Nanobody edits against a Ditrysia odorant binding protein

The site on this odorant binding protein from Ditrysia posed a problem of mixed chemistry. Alanines and aromatic rings offered nonpolar surface, but they lay among aspartates, a glutamate and a lysine, which are costly to strip of water. A binder had to cover the former while giving the latter either a partner or access to solvent.

Target sequence: MTRQQLKNSGKLMKKSCMPKNDVTEDDVGQIEQGKFLENRNVMCYIACIYTMTQVVKNNKLSYDAVIKQVDVMFPAEMRDAVKAAATYCKDVAKKYKDLCEASYWTAKCMYDFDAVNFVFP

Starting nanobody sequence: QVQLQESGGGLVQAGGSLRLSCAASGNTSIIYTMGWYRQAPGKEREFVAAISDKGRTPYADSVKGRFTISRDNAKNTVYLQMNSLKPEDTAVYYCASLSNGYWGQGTQVTVSS

Predicted complex (target, then binder):
Amino acid sequence: MTRQQLKNSGKLMKKSCMPKNDVTEDDVGQIEQGKFLENRNVMCYIACIYTMTQVVKNNKLSYDAVIKQVDVMFPAEMRDAVKAAATYCKDVAKKYKDLCEASYWTAKCMYDFDAVNFVFP
Amino acid sequence: QVQLQESGGGLVQAGGSLRLSCAASGNTSIIYTMGWYRQAPGKEREFVAAISDKGRTPYADSVKGRFTISRDNAKNTVYLQMNSLKPEDTAVYYCASLSNGYWGQGTQVTVSS
């Protein structure tokens, strides 16, 4: 995908996941800029996005699925940076039984690794 | 535009050590996360290690505990300390600026038994 195509795809997923998780734009609109509210609805919104990108397997985040989906979804020039962040954060999800919490803390870890290259709808 | 130049490769016996350097020049203000990759003959290029501008360092499982990536931002240089080298570490090692796709020319590392 191009960067614009990735952004447009993100808008569609956001439109699906926001009403499912009872969140507003104020709740989730600045996740890409590092605003991670510690709110369960926000955490489940993030899990909803990851589910729609097919990186959730058997109700758990899958590192192998993340690496595979980066090649499908991201522009070639972004893939190495996103994979490095995913590799840095690959064990975060193991600390949580709950998918919403696992997704939230994994996304926050990826932001904290490299905020410049972090994208999230 | 950014130019990346690797150095420090060579021939070393198994169990030995090498330190690779990657010097960045040009418009270094656009450099954030830097990485090391390697490509052995007949294989795809593989990830070795990266370092973010905040010093966070992911490693491939195959090198974890043996290799250490570091950076000196004043010198615009990234290092790869390679200890306990094995013949399977033999490859051309490439430095990369991950966000913008700049790559060095590569430096050969050969580990003999």

Positions are numbered sequentially along each chain, without an antibody numbering scheme. All structures here were computed, and each outcome reflects a prediction about the interface rather than a measured affinity.

In the starting model, the binder's CDR1 and CDR2 met the target around F113, with CDR2 extending to Y88, T87 and A84. CDR3 lay by target D80, A81 and N117, and binder framework residue D61 formed a salt bridge with target K90. Each round made one edit to the running best, initially this design.

Round 1. T to M at position 33, in CDR1, was predicted to impair binding severely. The threonine had rested against target F113 and hydrogen-bonded to target D114, whereas the variant could not be placed reliably. Methionine is longer and has no hydroxyl, so it probably gave up the bond along with the compact fit.

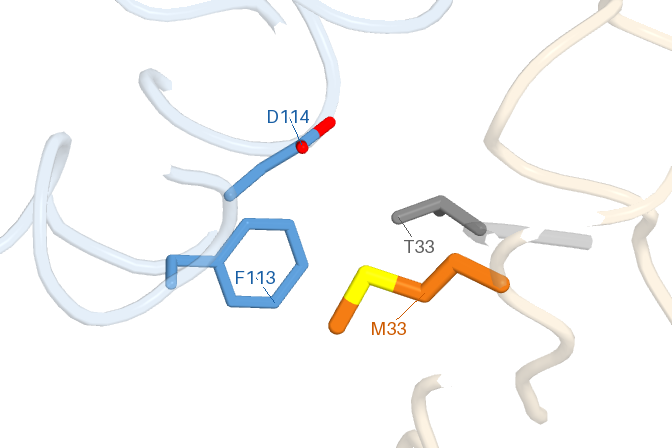
T to M at binder position 33 beside F113 and D114, with the old side chain in gray, the new one in orange and target residues in blue. These views use one predicted model apiece and draw its polar contacts as dashes; some don't hold up in repeat predictions, and the text doesn't count them.

Round 2. With T to N at position 33, computed binding fell steeply, and the model settled on no dependable arrangement. Asparagine can donate a hydrogen bond, but its flat amide presumably could not reproduce threonine's joint fit to target D114 and F113.

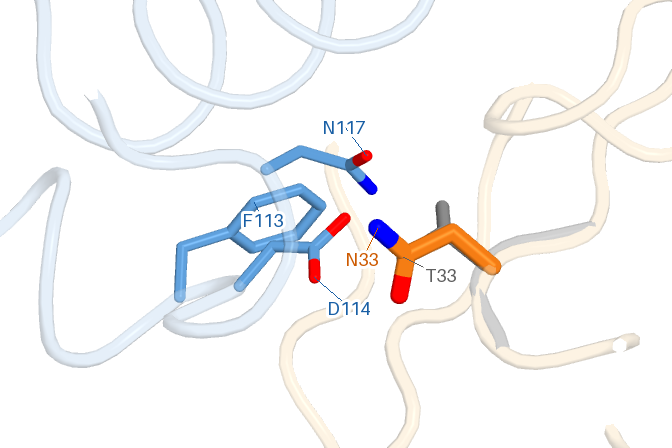
T to N at position 33, laid onto the earlier pose, with target F113, D114 and N117.

Round 3. T to D at position 57, in CDR2, gave a much poorer predicted binder with an uncertain placement. The threonine had only grazed target Y88, so lost contact explained little. Adding negative charge near an acidic site may have been unfavorable, or the loop may have changed shape.

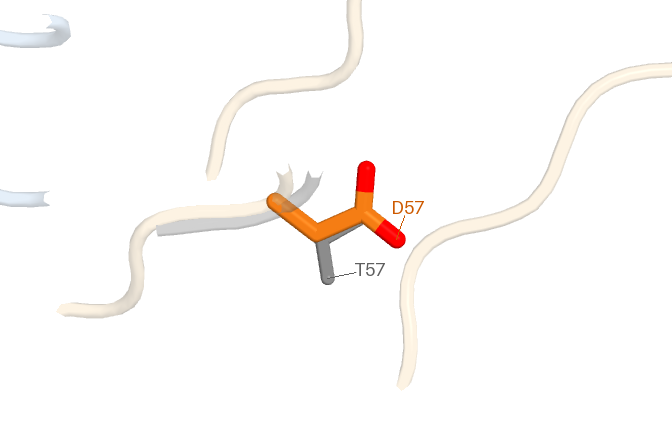
T to D at position 57, laid onto the earlier pose, with no target residue close enough to draw.

Round 4. T to V at position 33 scored far below the running best and left the binding mode unresolved. Valine nearly matches threonine in shape but has a methyl in place of the hydroxyl. Together with methionine and asparagine, it suggested a need for a precisely placed hydroxyl facing target D114.

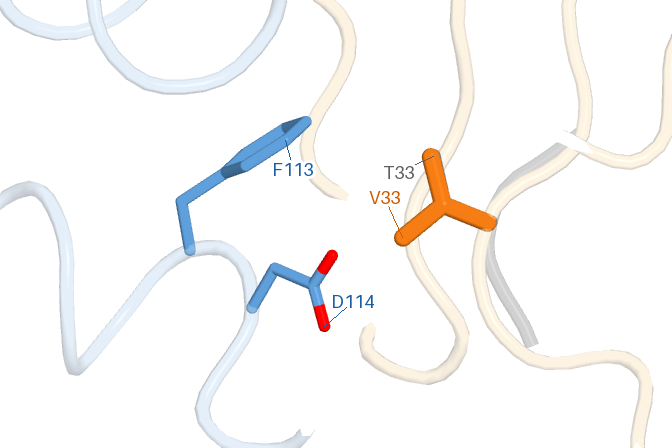
T to V at position 33, with target F113 and D114.

Round 5. Predicted affinity decreased sharply with L to N at position 98, in CDR3. The leucine had lain against target D80 and A81, and without it no trustworthy complex emerged. A shorter, polar side chain was probably a poor cover for the alanine and the aliphatic part of the aspartate.

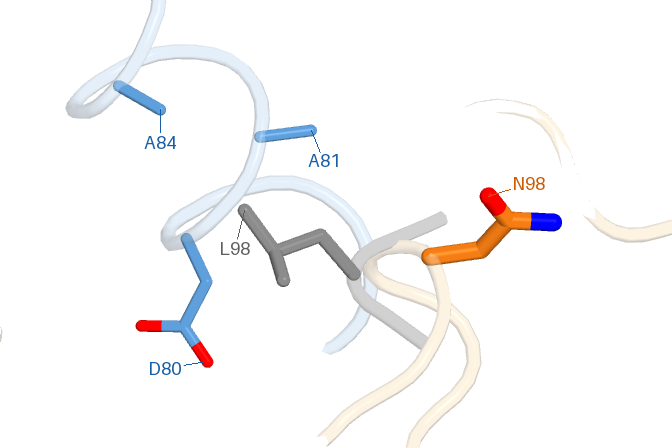
L to N at position 98, laid onto the earlier pose, with target D80, A81 and A84.

Round 6. L to F at position 98 left computed binding about the same. The ring kept the contacts with target D80 and A81 and reached A84, while binder framework residue Y37 gained a hydrogen bond to D80. The patch apparently accepted a larger hydrophobe, but the extra contacts brought no clear benefit, and leucine stayed.

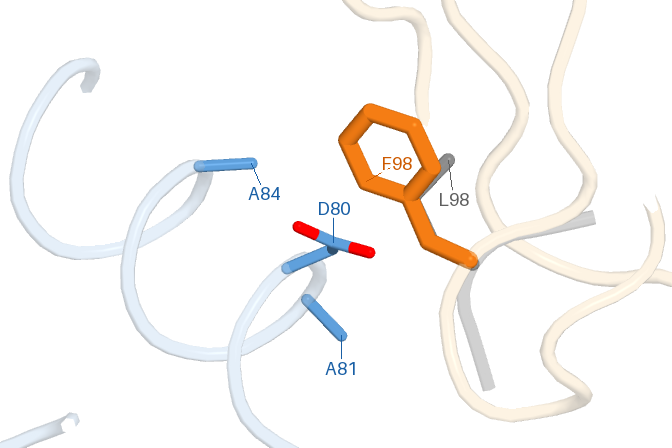
L to F at position 98, with target D80, A81 and A84.

Round 7. K to Y at position 54, in CDR2, was predicted to impair binding greatly, and the variant's position on the target was uncertain. The lysine had made only marginal contact with target D112. Its flexibility and positive charge may nevertheless have suited this acidic edge better than a bulky, neutral ring.

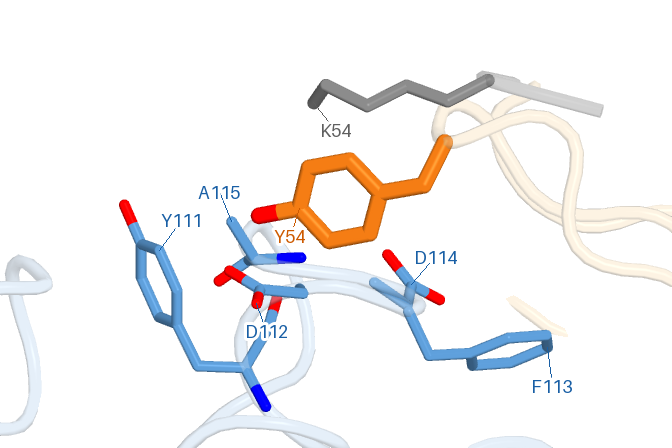
K to Y at position 54, laid onto the earlier pose, with target residues Y111 through A115.

Round 8. Computed binding dropped a long way with P to Y at position 58, in CDR2. The proline had nestled among target A84, T87, Y88 and F113, but the tyrosine variant yielded no credible pose. The space was probably too confined for an aromatic ring.

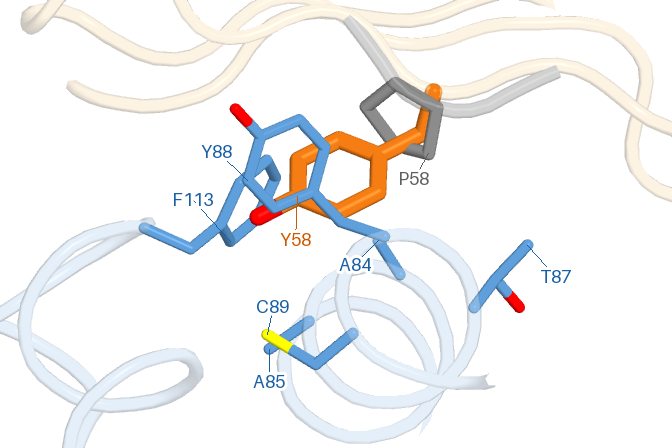
P to Y at position 58, laid onto the earlier pose, with nearby target residues including A84, T87, Y88 and F113.

Round 9. R to L at position 56, in CDR2, was predicted to improve binding, and the variant became the running best. Arginine had contacted target Y88, D112 and F113 and hydrogen-bonded to the D112 backbone. Leucine kept only the two aromatic contacts, while binder K54 took over the bonding to that backbone. A nonpolar side chain plausibly suited the rings better, especially with a neighbor supplying the polar interaction.

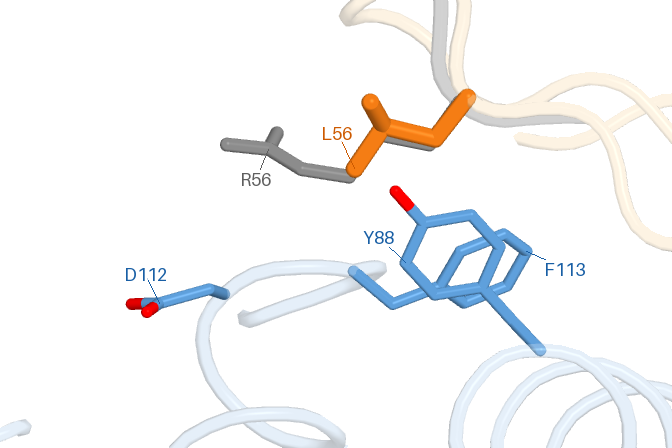
R to L at position 56, with target Y88, D112 and F113.

Round 10. L to K at position 56 scored below the new running best. Lysine touched the same target residues, Y88 and F113, so the difference probably lay in the character of the contact. Like arginine, it brought a flexible, charged side chain to a surface that seemed to prefer a compact hydrophobe.

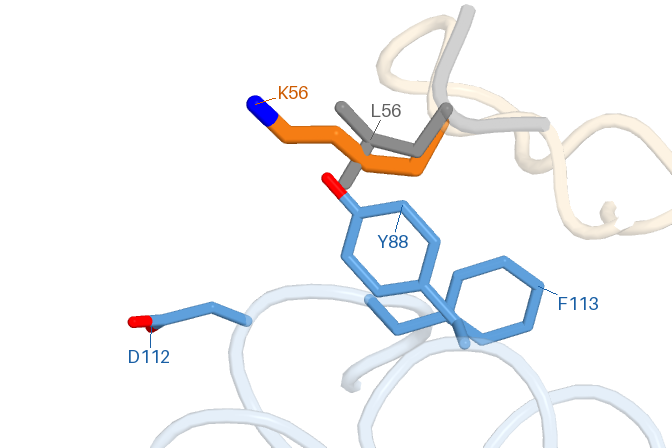
L to K at position 56, with target Y88, D112 and F113.

Round 11. K to N at position 54 decreased predicted affinity. Both side chains hydrogen-bonded to the backbone of target D112, so that bond did not account for the change. Asparagine, like tyrosine earlier, removed a positive charge near D112 and D114, which may have weakened the attraction.

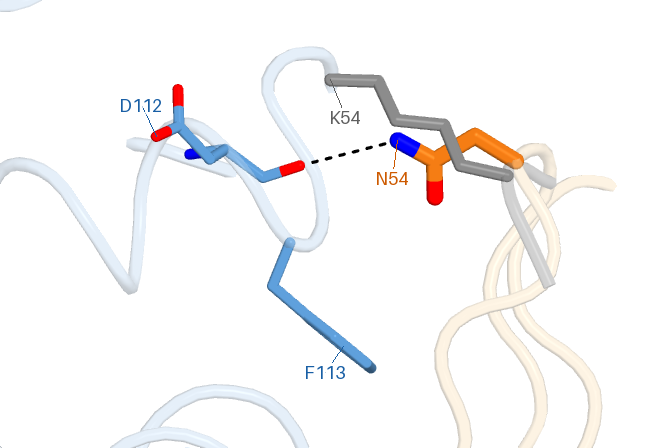
K to N at position 54, with target D112 and F113.

Round 12. L to Y at position 98 made a far poorer predicted binder. As phenylalanine had, tyrosine added target A84 to the D80 and A81 contacts, and binder Y37 gained a hydrogen bond to D80. The contacts therefore did not explain the loss. The extra hydroxyl may have been awkward to accommodate, although the two rings were tested in backgrounds that differed at position 56.

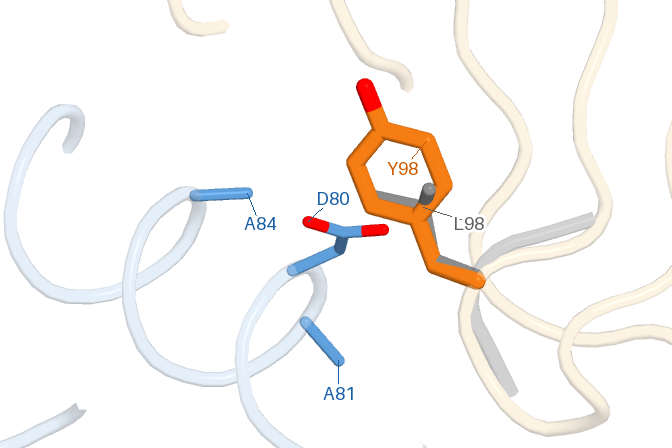
L to Y at position 98, with target D80, A81 and A84.

Round 13. After Y to Q at position 59, in CDR2, computed binding went down. Old and new residues alike only brushed target T87, leaving no evident explanation at the interface. The tyrosine may have helped support the binder's own loop.

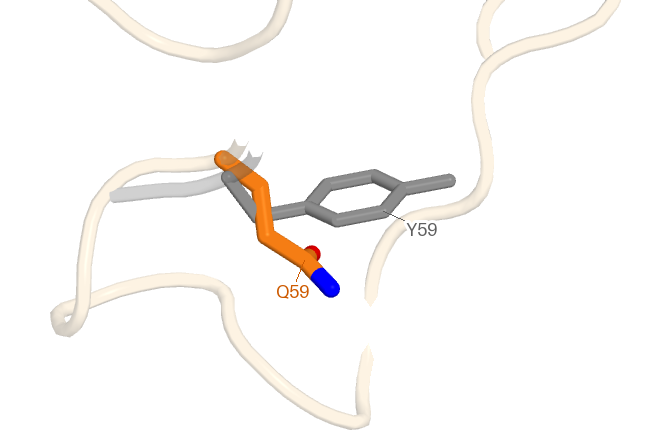
Y to Q at position 59, with no target residue close enough to draw.

Round 14. S to P at position 99, in CDR3, scored well below the running best, a large loss. Serine had hydrogen-bonded to target N117, whereas proline merely leaned against it. Proline has neither a hydroxyl nor a backbone NH, and it restricts the chain, so both lost bonding and an altered loop could have contributed.

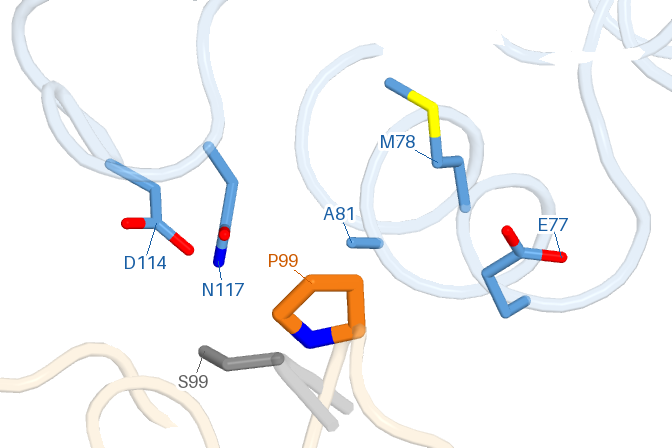
S to P at position 99, with target E77, M78, A81, D114 and N117.

Round 15. Y to V at position 59 was predicted to impair binding. The faint contact with target T87 persisted, again explaining little. Since both a polar and a nonpolar replacement had lost ground, the aromatic ring itself may have mattered to the binder's structure.

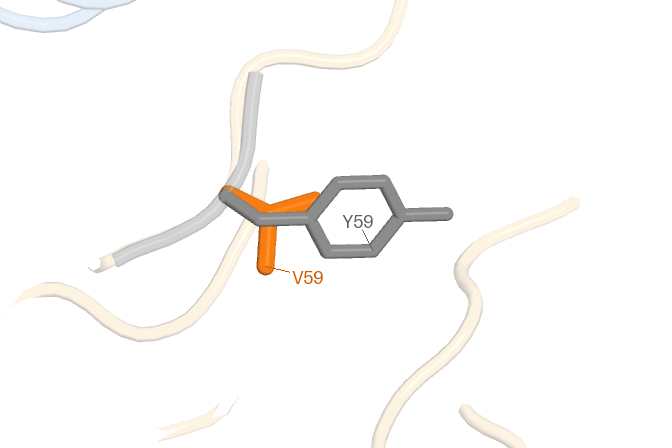
Y to V at position 59, with no target residue close enough to draw.

Round 16. S to I at position 52, in CDR2, greatly decreased predicted affinity. Serine had sat against target F113, and the isoleucine variant could not be docked with confidence. A hydrophobe might seem a natural partner for that ring, but there was probably too little room for a larger, branched side chain.

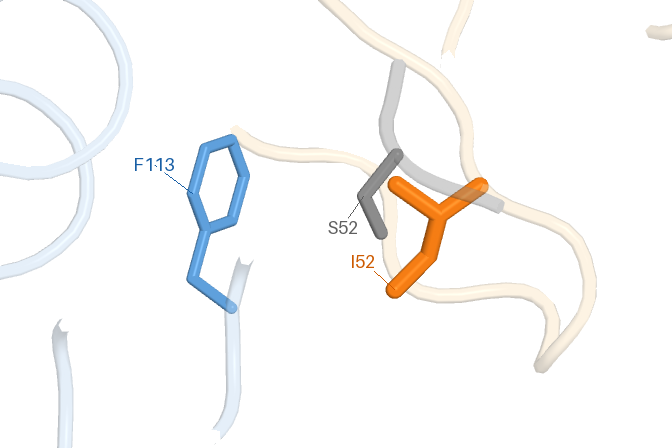
S to I at position 52, with target F113.

Round 17. L to V at position 98 produced a poorer predicted binder. Valine still met target D80 and A81, but binder P58 lost its contact with target A84. The shorter side chain may have filled the space less well and let the binder shift.

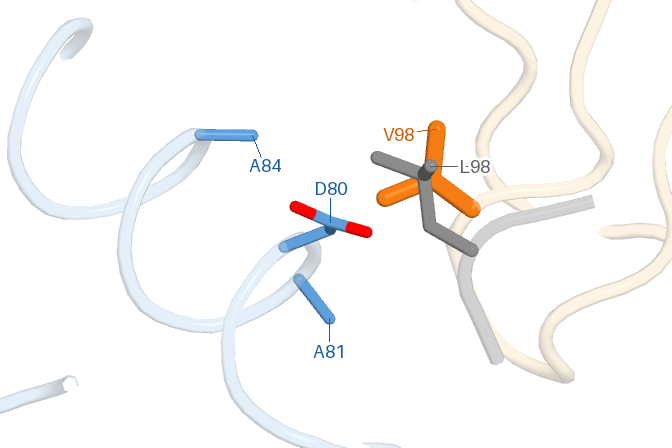
L to V at position 98, with target D80, A81 and A84.

Round 18. With P to A at position 58, computed binding went up, and the edit joined L56 in the running best. Alanine kept the contacts with target T87 and Y88 but gave up those with A84 and F113, so added contact at this position was not the reason. A smaller residue or a freer backbone may have let CDR2 settle more comfortably, consistent with the earlier loss on introducing tyrosine.

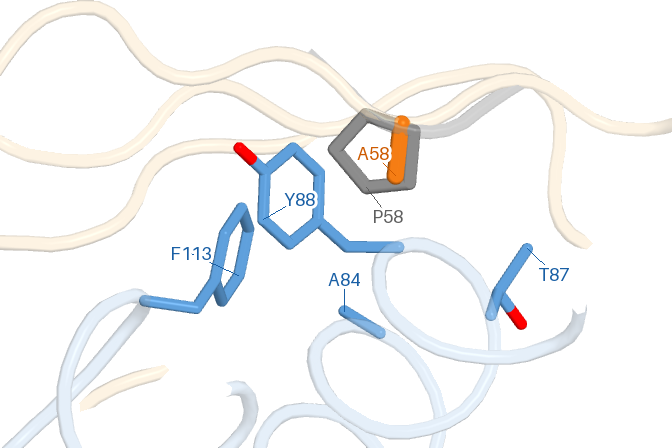
P to A at position 58, with target A84, T87, Y88 and F113.

Round 19. L to K at position 98 was predicted to impair binding heavily. Leucine's contacts with target D80 and A81 gave way to an indeterminate pose. Although target E77 and D80 might have attracted a positive charge, the substitutions here collectively suggested that the position needed a sizeable, wholly nonpolar side chain.

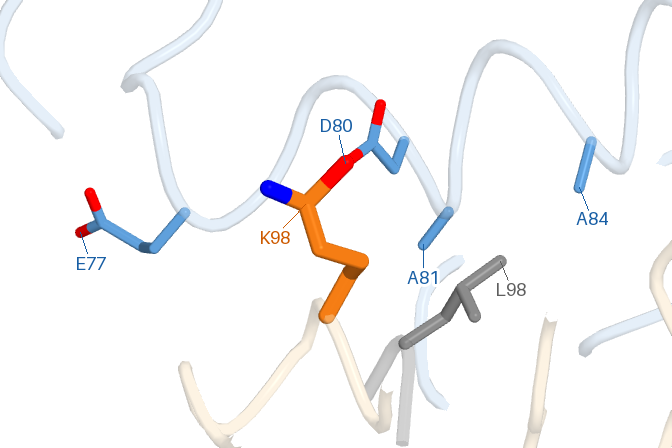
L to K at position 98, with target E77, D80, A81 and A84.

The best design overall carried two CDR2 edits, R to L at position 56 and P to A at position 58. It was a far better predicted binder than the start, and its interface was modelled with confidence.

Final nanobody sequence: QVQLQESGGGLVQAGGSLRLSCAASGNTSIIYTMGWYRQAPGKEREFVAAISDKGLTAYADSVKGRFTISRDNAKNTVYLQMNSLKPEDTAVYYCASLSNGYWGQGTQVTVSS

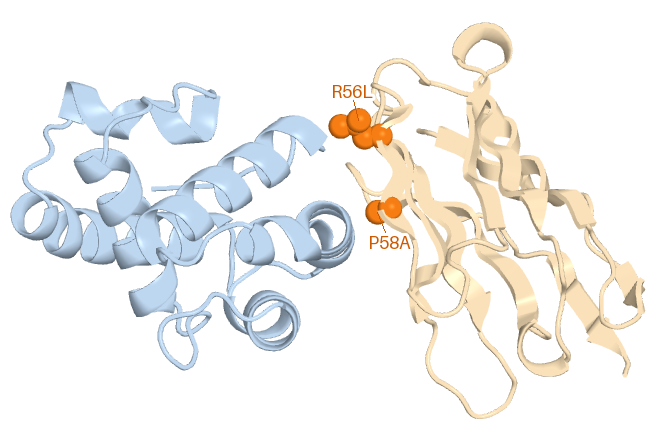
The whole final complex, with the target in pale blue, the binder in pale orange and the side chains that differ from the start as orange spheres.

The predictions favored a close, largely nonpolar fit around target Y88 and F113, with leucine at binder position 56 and small residues at 52 and 58. Beside this patch they favored threonine at 33, bonding to target D114, and lysine at 54, bonding to the D112 backbone. Target D80 and A81 were best served by leucine at 98, or about equally by phenylalanine in the starting background. Binder Y32 on target V116, Y37 on D80, F47 on T87 and the D61 salt bridge to K90 completed the final interface, but were never varied.

The predictions also favored keeping binder T57, Y59 and S99, although none was among the main contacts of the final model. They argued against bulk at 52 and 58, positive charge at 56, loss of that charge at 54, any tested replacement at 33, and polar or undersized side chains at 98. On this target, a side chain that matched the available room and local polarity appeared to matter more than one that added contacts.